Shaping a nanobody against a bacterial protein annotated as Neuromedin U

A proline, its ring locked into the backbone of a short loop, offers a small nonpolar surface in a largely polar site on this bacterial protein, annotated as Neuromedin U. Our binder is a 113-residue nanobody. All structures here are predicted, and each verdict on binding is computed from them rather than measured.

Target sequence: MSRFHSGTLAGILALVLLNAASAQAQDGNLAQQAQNPIANLISVPFQNNTNFNVGPYDNDQNILNIQPVIPFKLNEDWNLVTRWILPVVYQPAVYQGDESDFGLGNFNPSFFFVNQVSPTLMIGAGPTFLLPTATDNSLGPEKWGAGPTAAIVWTPSKWVVGALVNNIWSFAGDGSDPDVNAFLFQYFVNYNLKNGWYLTSAPIITANWEAPSDDQWTLPFGGGVGRVFNIGSQPVNMSLQAYDNVITPQNGPDWQARFQIQLLFPTGG

Starting nanobody: QVQLQESGGGLVQAGGSLRLSCAASGNKAAYKEMGWYRQAPGKEREFVAAILYEGDTDYADSVKGRFTISRDNAKNTVYLQMNSLKPEDTAVYYCASGYGEYWGQGTQVTVSS

Computed backbone of the complex, before any changes:
Amino acid sequence: MSRFHSGTLAGILALVLLNAASAQAQDGNLAQQAQNPIANLISVPFQNNTNFNVGPYDNDQNILNIQPVIPFKLNEDWNLVTRWILPVVYQPAVYQGDESDFGLGNFNPSFFFVNQVSPTLMIGAGPTFLLPTATDNSLGPEKWGAGPTAAIVWTPSKWVVGALVNNIWSFAGDGSDPDVNAFLFQYFVNYNLKNGWYLTSAPIITANWEAPSDDQWTLPFGGGVGRVFNIGSQPVNMSLQAYDNVITPQNGPDWQARFQIQLLFPTGG
Amino acid sequence: QVQLQESGGGLVQAGGSLRLSCAASGNKAAYKEMGWYRQAPGKEREFVAAILYEGDTDYADSVKGRFTISRDNAKNTVYLQMNSLKPEDTAVYYCASGYGEYWGQGTQVTVSS
């Protein structure tokens, strides 16, 4: 059964990689901006996360995040960086009697007020929100949520190192749906190589504070490789990463793969 | 939004030395990378040297061992020490930052034989 789905994904990935091999490498500056979630750079990541061996039947969950990043200059030292995350979710059956589902998850816009502290250091903070856009309750609760988000990014030499943290609490919505009290912490380490290649590790650590204490955390560990390059006149960033979930809830995934293609829209110069 | 002020150009005899300076102001992100390019009459602009905020340097092969780039981060100023100058080094030297996004007005360096 899953062999045909895996073969289709592998075929799509191979076609994308073959096109990438014919493209020209990009400048190291654009790579560092692409690796920075609060950069002064318009971009549109398409980030696919596949979570393997979910539940007692070892099914796979797939989440495609479409996440435009749009910065607005406020002054010489401050930007407002907006991040907009729309999940497209395949949710497998987890328990006996469940059915799989496919659709939209809850929309997650974030707003970072970003200060350029030095040429290589920036810090941002602001609100993040959760909107009840899920097309079915298996894909997300019908809840409105909000909370703080913050990030720090340091870009010395060939590195991009940083972290992003937030927590979202529900405050409105369908009372029969579960409350949201969700923590997210992502650290990232990127090291840039020649010809637009880079090494990366960017695990997304989560906690659901509404879950029983033994089932709150997902802690992945791993990394991967990426490249920033042009397809014709269009700069892109592509990466492939794998993570082992060294801590996971009961029936949570064992490991995850992350494939990203990010369209970059530099202002020129 | 970024201003680059060059100084230190002039006339010098072959074998001599000259020090260029470039002071930067404006958007801090643009000073992460700073450097020098040059353009001789009738030729394309070419890379000379660059330096990162953390001190890493890169040089064109034609100037390695003769030119030294340095920076003073407190003053946001980059320097190009040019030693053992040759007539072939005669050009307008441009300060640049932001990986070529911002440019100074240029300063003439003339090396007489």

Numbering runs sequentially along each chain, not by an antibody scheme. The proline is the target's Pro119, and the binder's Tyr31, Lys32 and Tyr53 gather on it. On one flank, binder residues 27 and 28 meet the target's acidic Glu76 and Asp77. On the other, CDR2 lies along the target's Pro156 and Ser157. From CDR3, Tyr99 touches the target's Asn29. Each mutant alters the current lead, initially this starting nanobody.

Q: What happens with Lys28→Leu in CDR1 and Tyr99→His in CDR3?

A: The mutant comes out behind in the prediction. Leu28 still rests on the target's Gln116 and Ser118 but, lacking charge, gives up the salt bridge to Asp77. His99 keeps touching the target's Asn29. The binder's Asp56 also loses its hydrogen bond to the target's Ser157, so the cost may be shared.

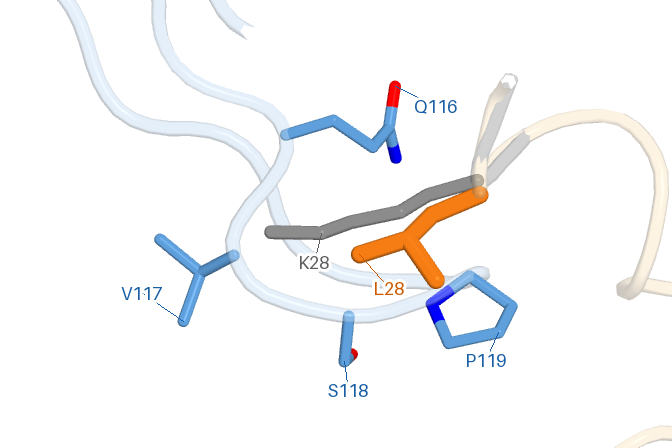
Lys28→Leu beside target Gln116 and Ser118, with the old binder overlaid on the new pose, the old side chain gray, the new orange and target residues blue. Each close-up shows one of several predicted models, with close polar atoms joined by dashes; only those that persist from model to model count as bonds in the text.

Q: How about Glu54→Lys in CDR2 with Tyr99→Phe?

A: This is expected to hurt badly, and no reliable binding pose emerges. Glu54 lay against the target's Pro156, and lysine reverses its charge near the target's Lys158. Phenylalanine removes the hydroxyl from the ring touching the target's Asn29. Either could be responsible.

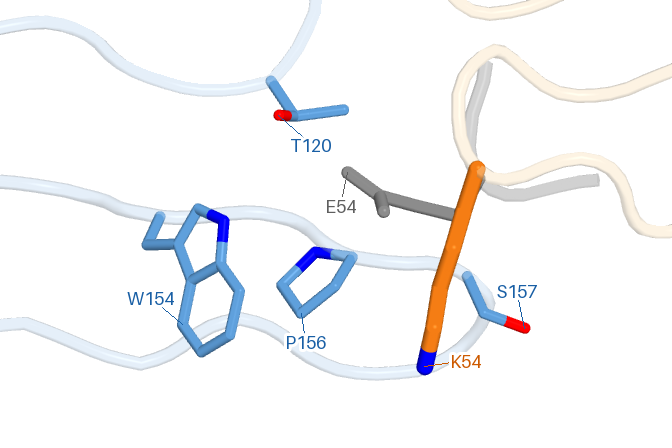
Glu54→Lys near target Pro156 and Ser157.

Q: What do Gly26→Asn in CDR1 and Tyr53→Ala in CDR2 do?

A: They fall far behind in the prediction, with no dependable placement. Gly26 only grazed the target's Glu76, whereas Tyr53 covered its Pro119 and Thr120. Alanine cannot fill a ring's space, making it the likelier cause.

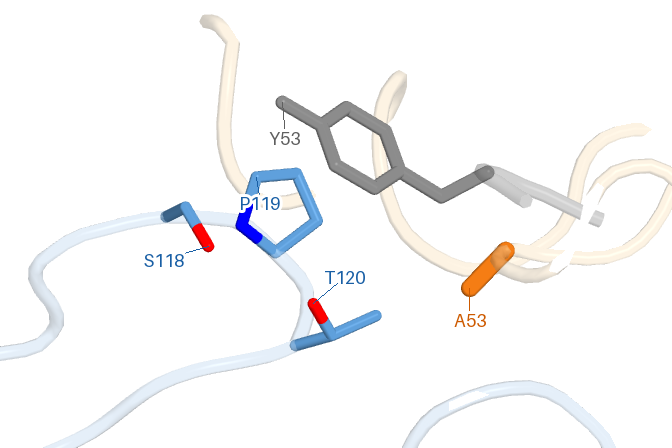
Tyr53→Ala, overlaid on the earlier pose, with target Pro119 and Thr120.

Q: Suppose CDR2 takes Leu52→Ile and Tyr53→Leu?

A: A large loss is predicted, and the pose becomes uncertain. Leu52 leaned on the target's Ser157, and isoleucine moves its branch nearer the backbone. Leu53 is hydrophobic but lacks a flat face, which may be what the target's Pro119 needs.

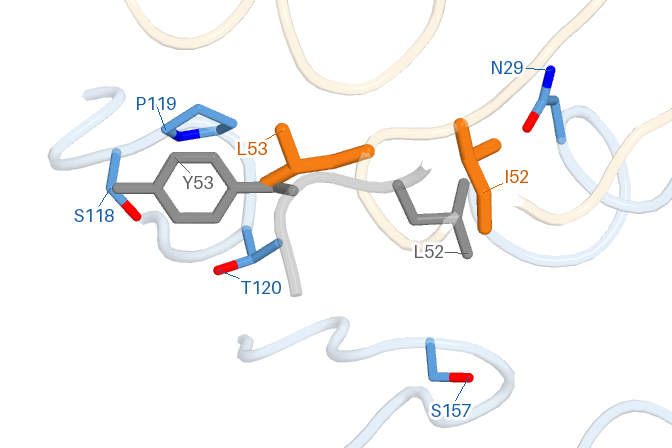
Tyr53→Leu and Leu52→Ile with target Pro119, Thr120 and Ser157.

Q: Within CDR1, how do Ala30→Ser and Lys32→Tyr fare?

A: The pair is expected to hurt greatly, leaving no convincing complex. Ala30 had no consistent contact. The binder's Lys32, however, lay across the target's Pro119 and Thr120 and hydrogen-bonded to its Gln32 and Thr155. A rigid ring probably cannot copy that flexible reach.

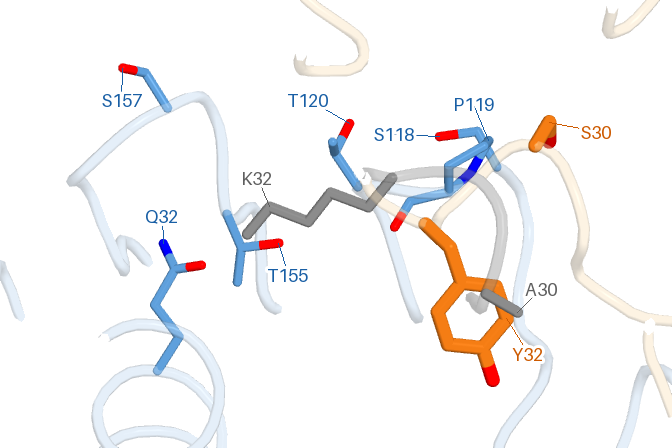
Lys32→Tyr and Ala30→Ser, overlaid on the earlier pose, near target Gln32, Pro119 and Thr155.

Q: And Tyr31→Leu with Tyr53→Trp?

A: This mutant comes out ahead in the prediction and becomes the current lead. Leu31 merely brushes the target's Pro119, where tyrosine had packed, while Trp53 keeps hold of Pro119 and Thr120. Aromatic faces stack well against proline, so the broader indole plausibly helps, though neither mutation is tested alone.

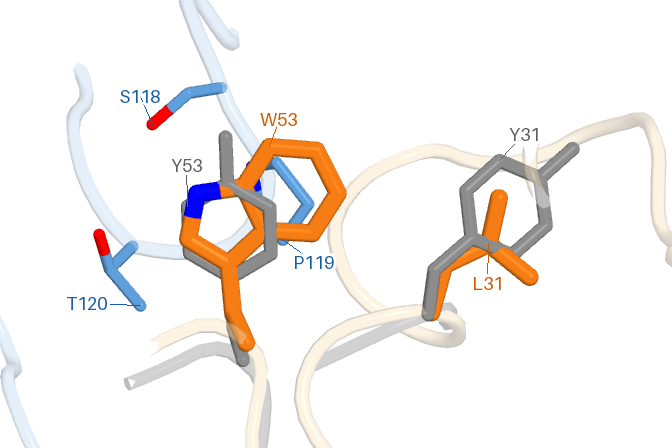
Tyr53→Trp and Tyr31→Leu beside target Pro119 and Thr120.

Q: What follows from Lys28→Arg and Glu54→Asp, each preserving charge?

A: They are expected to help, and both carry into the current lead. In the preceding model, Lys28 only packed against the target's Gln116 and Ser118. Arg28 keeps those contacts, forms a salt bridge and a backbone hydrogen bond with Asp77, and bonds to Gln116's backbone. Its broad guanidinium group can serve several partners at once. The shorter Asp54 stays on the target's Pro156 and adds packing and a hydrogen bond to the backbone of Ser157. Both may contribute.

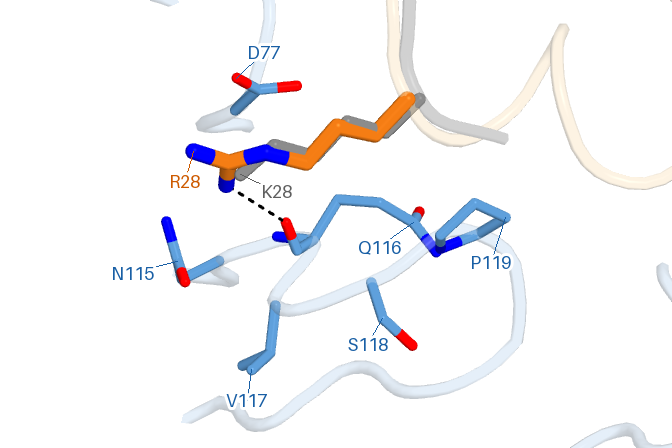
Lys28→Arg among target Asp77, Gln116 and Ser118.

Q: What if CDR1 takes Ala29→Lys and Lys32→Tyr?

A: The mutant lands far behind in the prediction, without a trustworthy pose. The binder's small Ala29 sat against the target's Gln116, where lysine may crowd. Tyrosine again removes the amine that bonded to the target's Gln32 and Thr155, strengthening the suspicion that Lys32 matters.

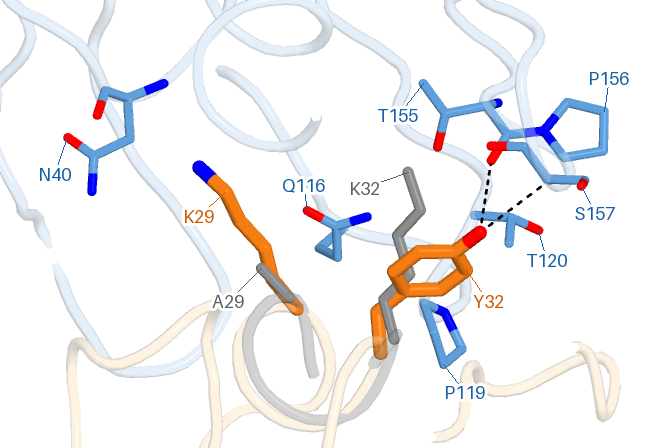
Lys32→Tyr and Ala29→Lys near target Gln116, Pro119 and Thr155.

Q: Where do Asn27→Ser and Leu52→Arg leave us?

A: Roughly level in the prediction, so the current lead stands. Like asparagine, Ser27 hydrogen-bonds to the backbone of the target's Glu76. Arg52 rests on the target's Ser157 as leucine did, suggesting that this position accepts quite different chemistry.

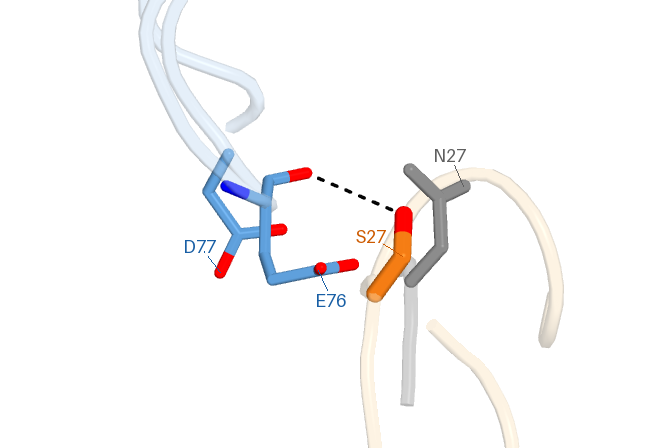
Asn27→Ser beside target Glu76 and Asp77.

Q: At the same positions, what about Asn27→Arg and Leu52→Phe?

A: These are expected to hurt considerably. Arg27 loses the hydrogen bond and only skims the target's Glu76 and Asn40, while Phe52 still meets Ser157. The binder's Arg28 and Lys32 each lose a backbone hydrogen bond too. Arginine may be too long here, despite its complementary charge, though phenylalanine could share the blame.

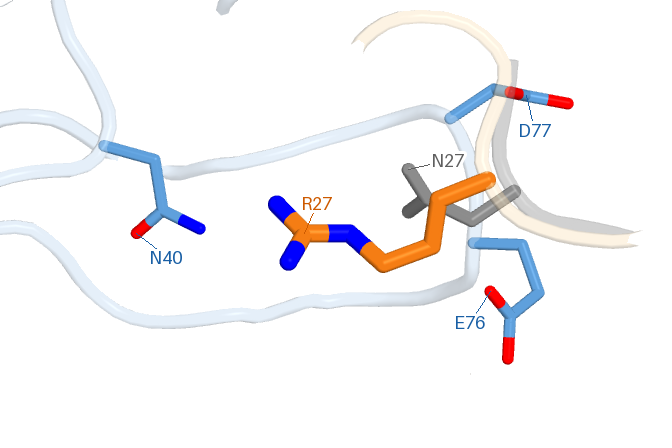
Asn27→Arg with target Asn40, Glu76 and Asp77.

Q: How does Asp54→Asn with Tyr99→Leu compare?

A: It comes out well behind in the prediction, with no settled pose. Asparagine keeps the shape but removes the charge of the residue bonded to the target's Ser157 backbone. Leucine takes away the ring beside the target's Asn29. The two effects cannot be separated.

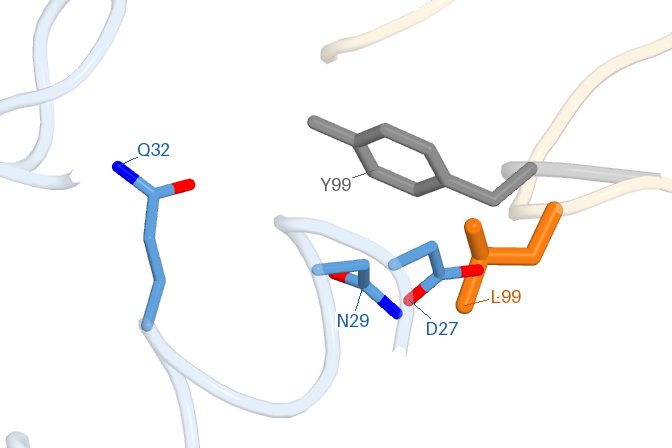
Tyr99→Leu, overlaid on the earlier pose, near target Asp27, Asn29 and Gln32.

Q: What about two aromatics, Arg28→Tyr and Asp54→Phe?

A: A steep drop is predicted, and the binder finds no reliable position. Tyrosine cannot form a salt bridge with the target's Asp77, and phenylalanine's side chain cannot hydrogen-bond to its Ser157. Bulk seems a poor substitute for polar pairing on these flanks.

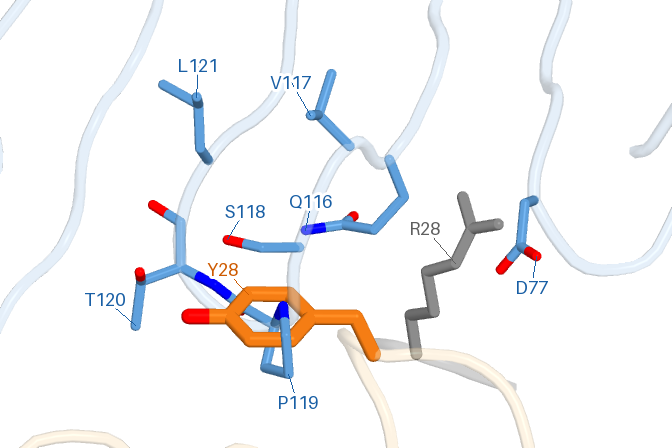
Arg28→Tyr, overlaid on the earlier pose, among target Asp77, Gln116 and Ser118.

Q: What comes of Arg28→Lys with Lys32→Gln?

A: The combination is expected to hurt severely, and its pose is unresolved. Lys28 gives up the guanidinium that engaged the target's Asp77 and Gln116, but earlier leads docked with lysine there. That points toward binder position 32, where glutamine is shorter and uncharged, and may not reach the target's Gln32 and Thr155.

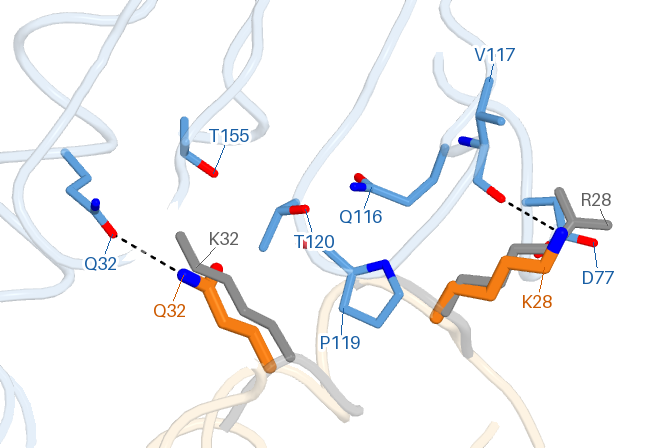
Arg28→Lys and Lys32→Gln with target Asp77, Gln116, Gln32 and Thr155.

Q: Consider Lys32→Leu and Tyr99→Phe: what changes?

A: The prediction puts this mutant far behind, with no credible pose. Leucine might mimic lysine's carbon chain over the target's Pro119 and Thr120, but it has no hydrogen-bonding tip. The hydroxyl near the target's Asn29 disappears as well.

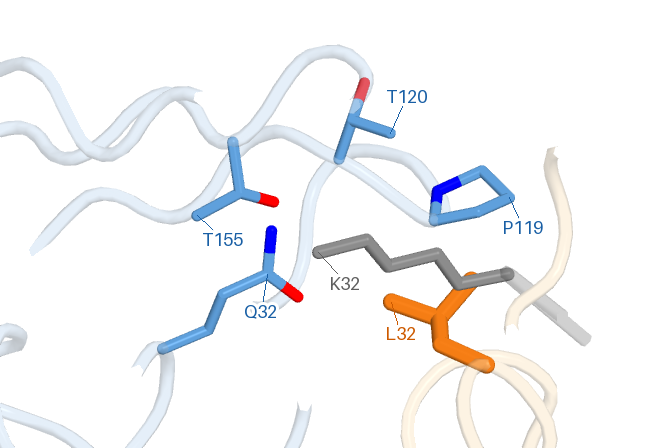
Lys32→Leu among target Gln32, Pro119, Thr120 and Thr155.

Q: How do Leu31→Val and Tyr99→Lys perform?

A: They are expected to hurt heavily, and no firm placement appears. Leu31 hardly touched the target's Pro119, so trimming it should cost little direct contact. Swapping the ring at the target's Asn29 for a flexible cation seems more disruptive, although valine could also reshape CDR1.

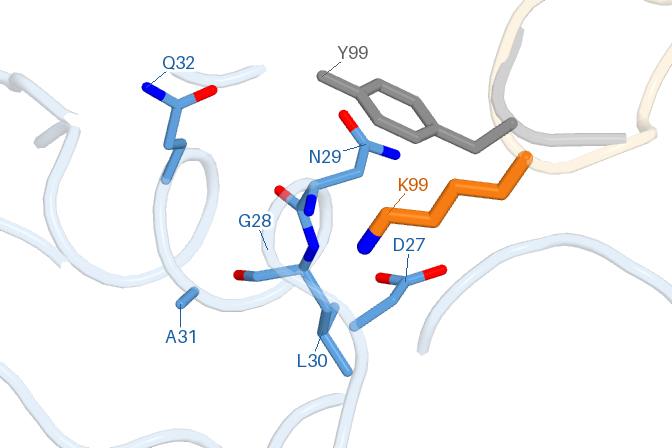
Tyr99→Lys, overlaid on the earlier pose, near target Asp27, Asn29 and Gln32.

Q: What do two acids, Gly26→Glu and Leu52→Glu, bring?

A: The mutant moves ahead in the prediction and becomes the current lead. Glu26 makes no lasting contact, and Glu52 leans on the target's Ser157 as leucine did. The differences lie elsewhere: the binder's Asp56 gains packing on Ser157 and a salt bridge with the target's Lys158, and Asn27 hydrogen-bonds to Glu76. Meanwhile Arg28 loses its backbone bond to the target's Asp77, and Lys32 its bonds to Thr155. The gain may be indirect, since the mutated residues' own contacts do not explain it.

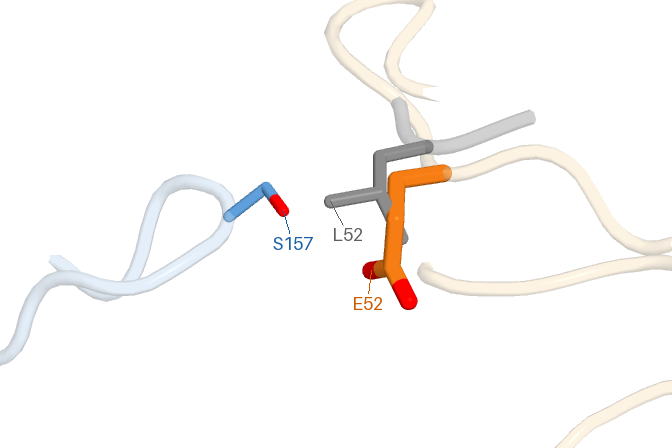
Leu52→Glu beside target Ser157.

Q: And what of Trp53→Leu with Tyr99→Thr?

A: This pair trails far behind in the prediction, lacking a dependable pose. It removes one ring from the target's Pro119 and Thr120 and another from its Asn29. Smaller side chains probably leave those surfaces poorly covered.

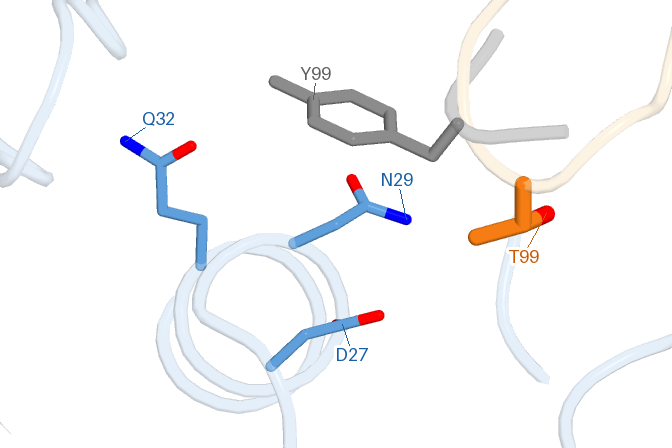
Tyr99→Thr, overlaid on the earlier pose, near target Asp27, Asn29 and Gln32.

The best design overall carries Gly26→Glu, Lys28→Arg, Tyr31→Leu, Leu52→Glu, Tyr53→Trp and Glu54→Asp. It comes out far ahead of the start in the prediction, with a confidently modelled interface.

Final nanobody: QVQLQESGGGLVQAGGSLRLSCAASENRAALKEMGWYRQAPGKEREFVAAIEWDGDTDYADSVKGRFTISRDNAKNTVYLQMNSLKPEDTAVYYCASGYGEYWGQGTQVTVSS

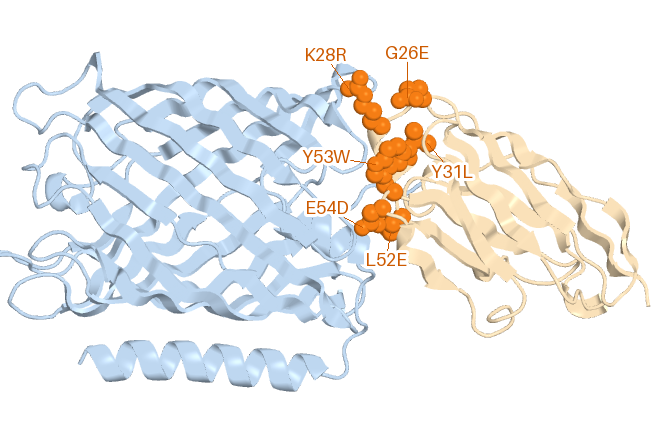
The final complex, with the target pale blue, the binder pale orange and side chains that differ from the start as orange spheres.

Because mutations always come in pairs, each position's preference is an inference. At the centre, the predictions favor a broad aromatic at binder position 53, such as tryptophan, over the target's Pro119 and Thr120. Beside it they favor Lys32, with a long chain for packing and an amine for the target's Gln32. On one flank they favor Arg28 against the target's Asp77 and Gln116, a short polar residue at binder position 27 for Glu76, and a small one at 29. On the other they favor an acidic CDR2, with Asp54 and Asp56 engaging the target's Ser157 and Lys158, while position 52 appears more tolerant.

The predictions argue against losing the ring at binder position 53, replacing Lys32, or removing the charge at 28 or 54. Tyr99 is also best kept against the target's Asn29: every mutant that replaces it is predicted to bind less well, although its modest contact does not reveal why.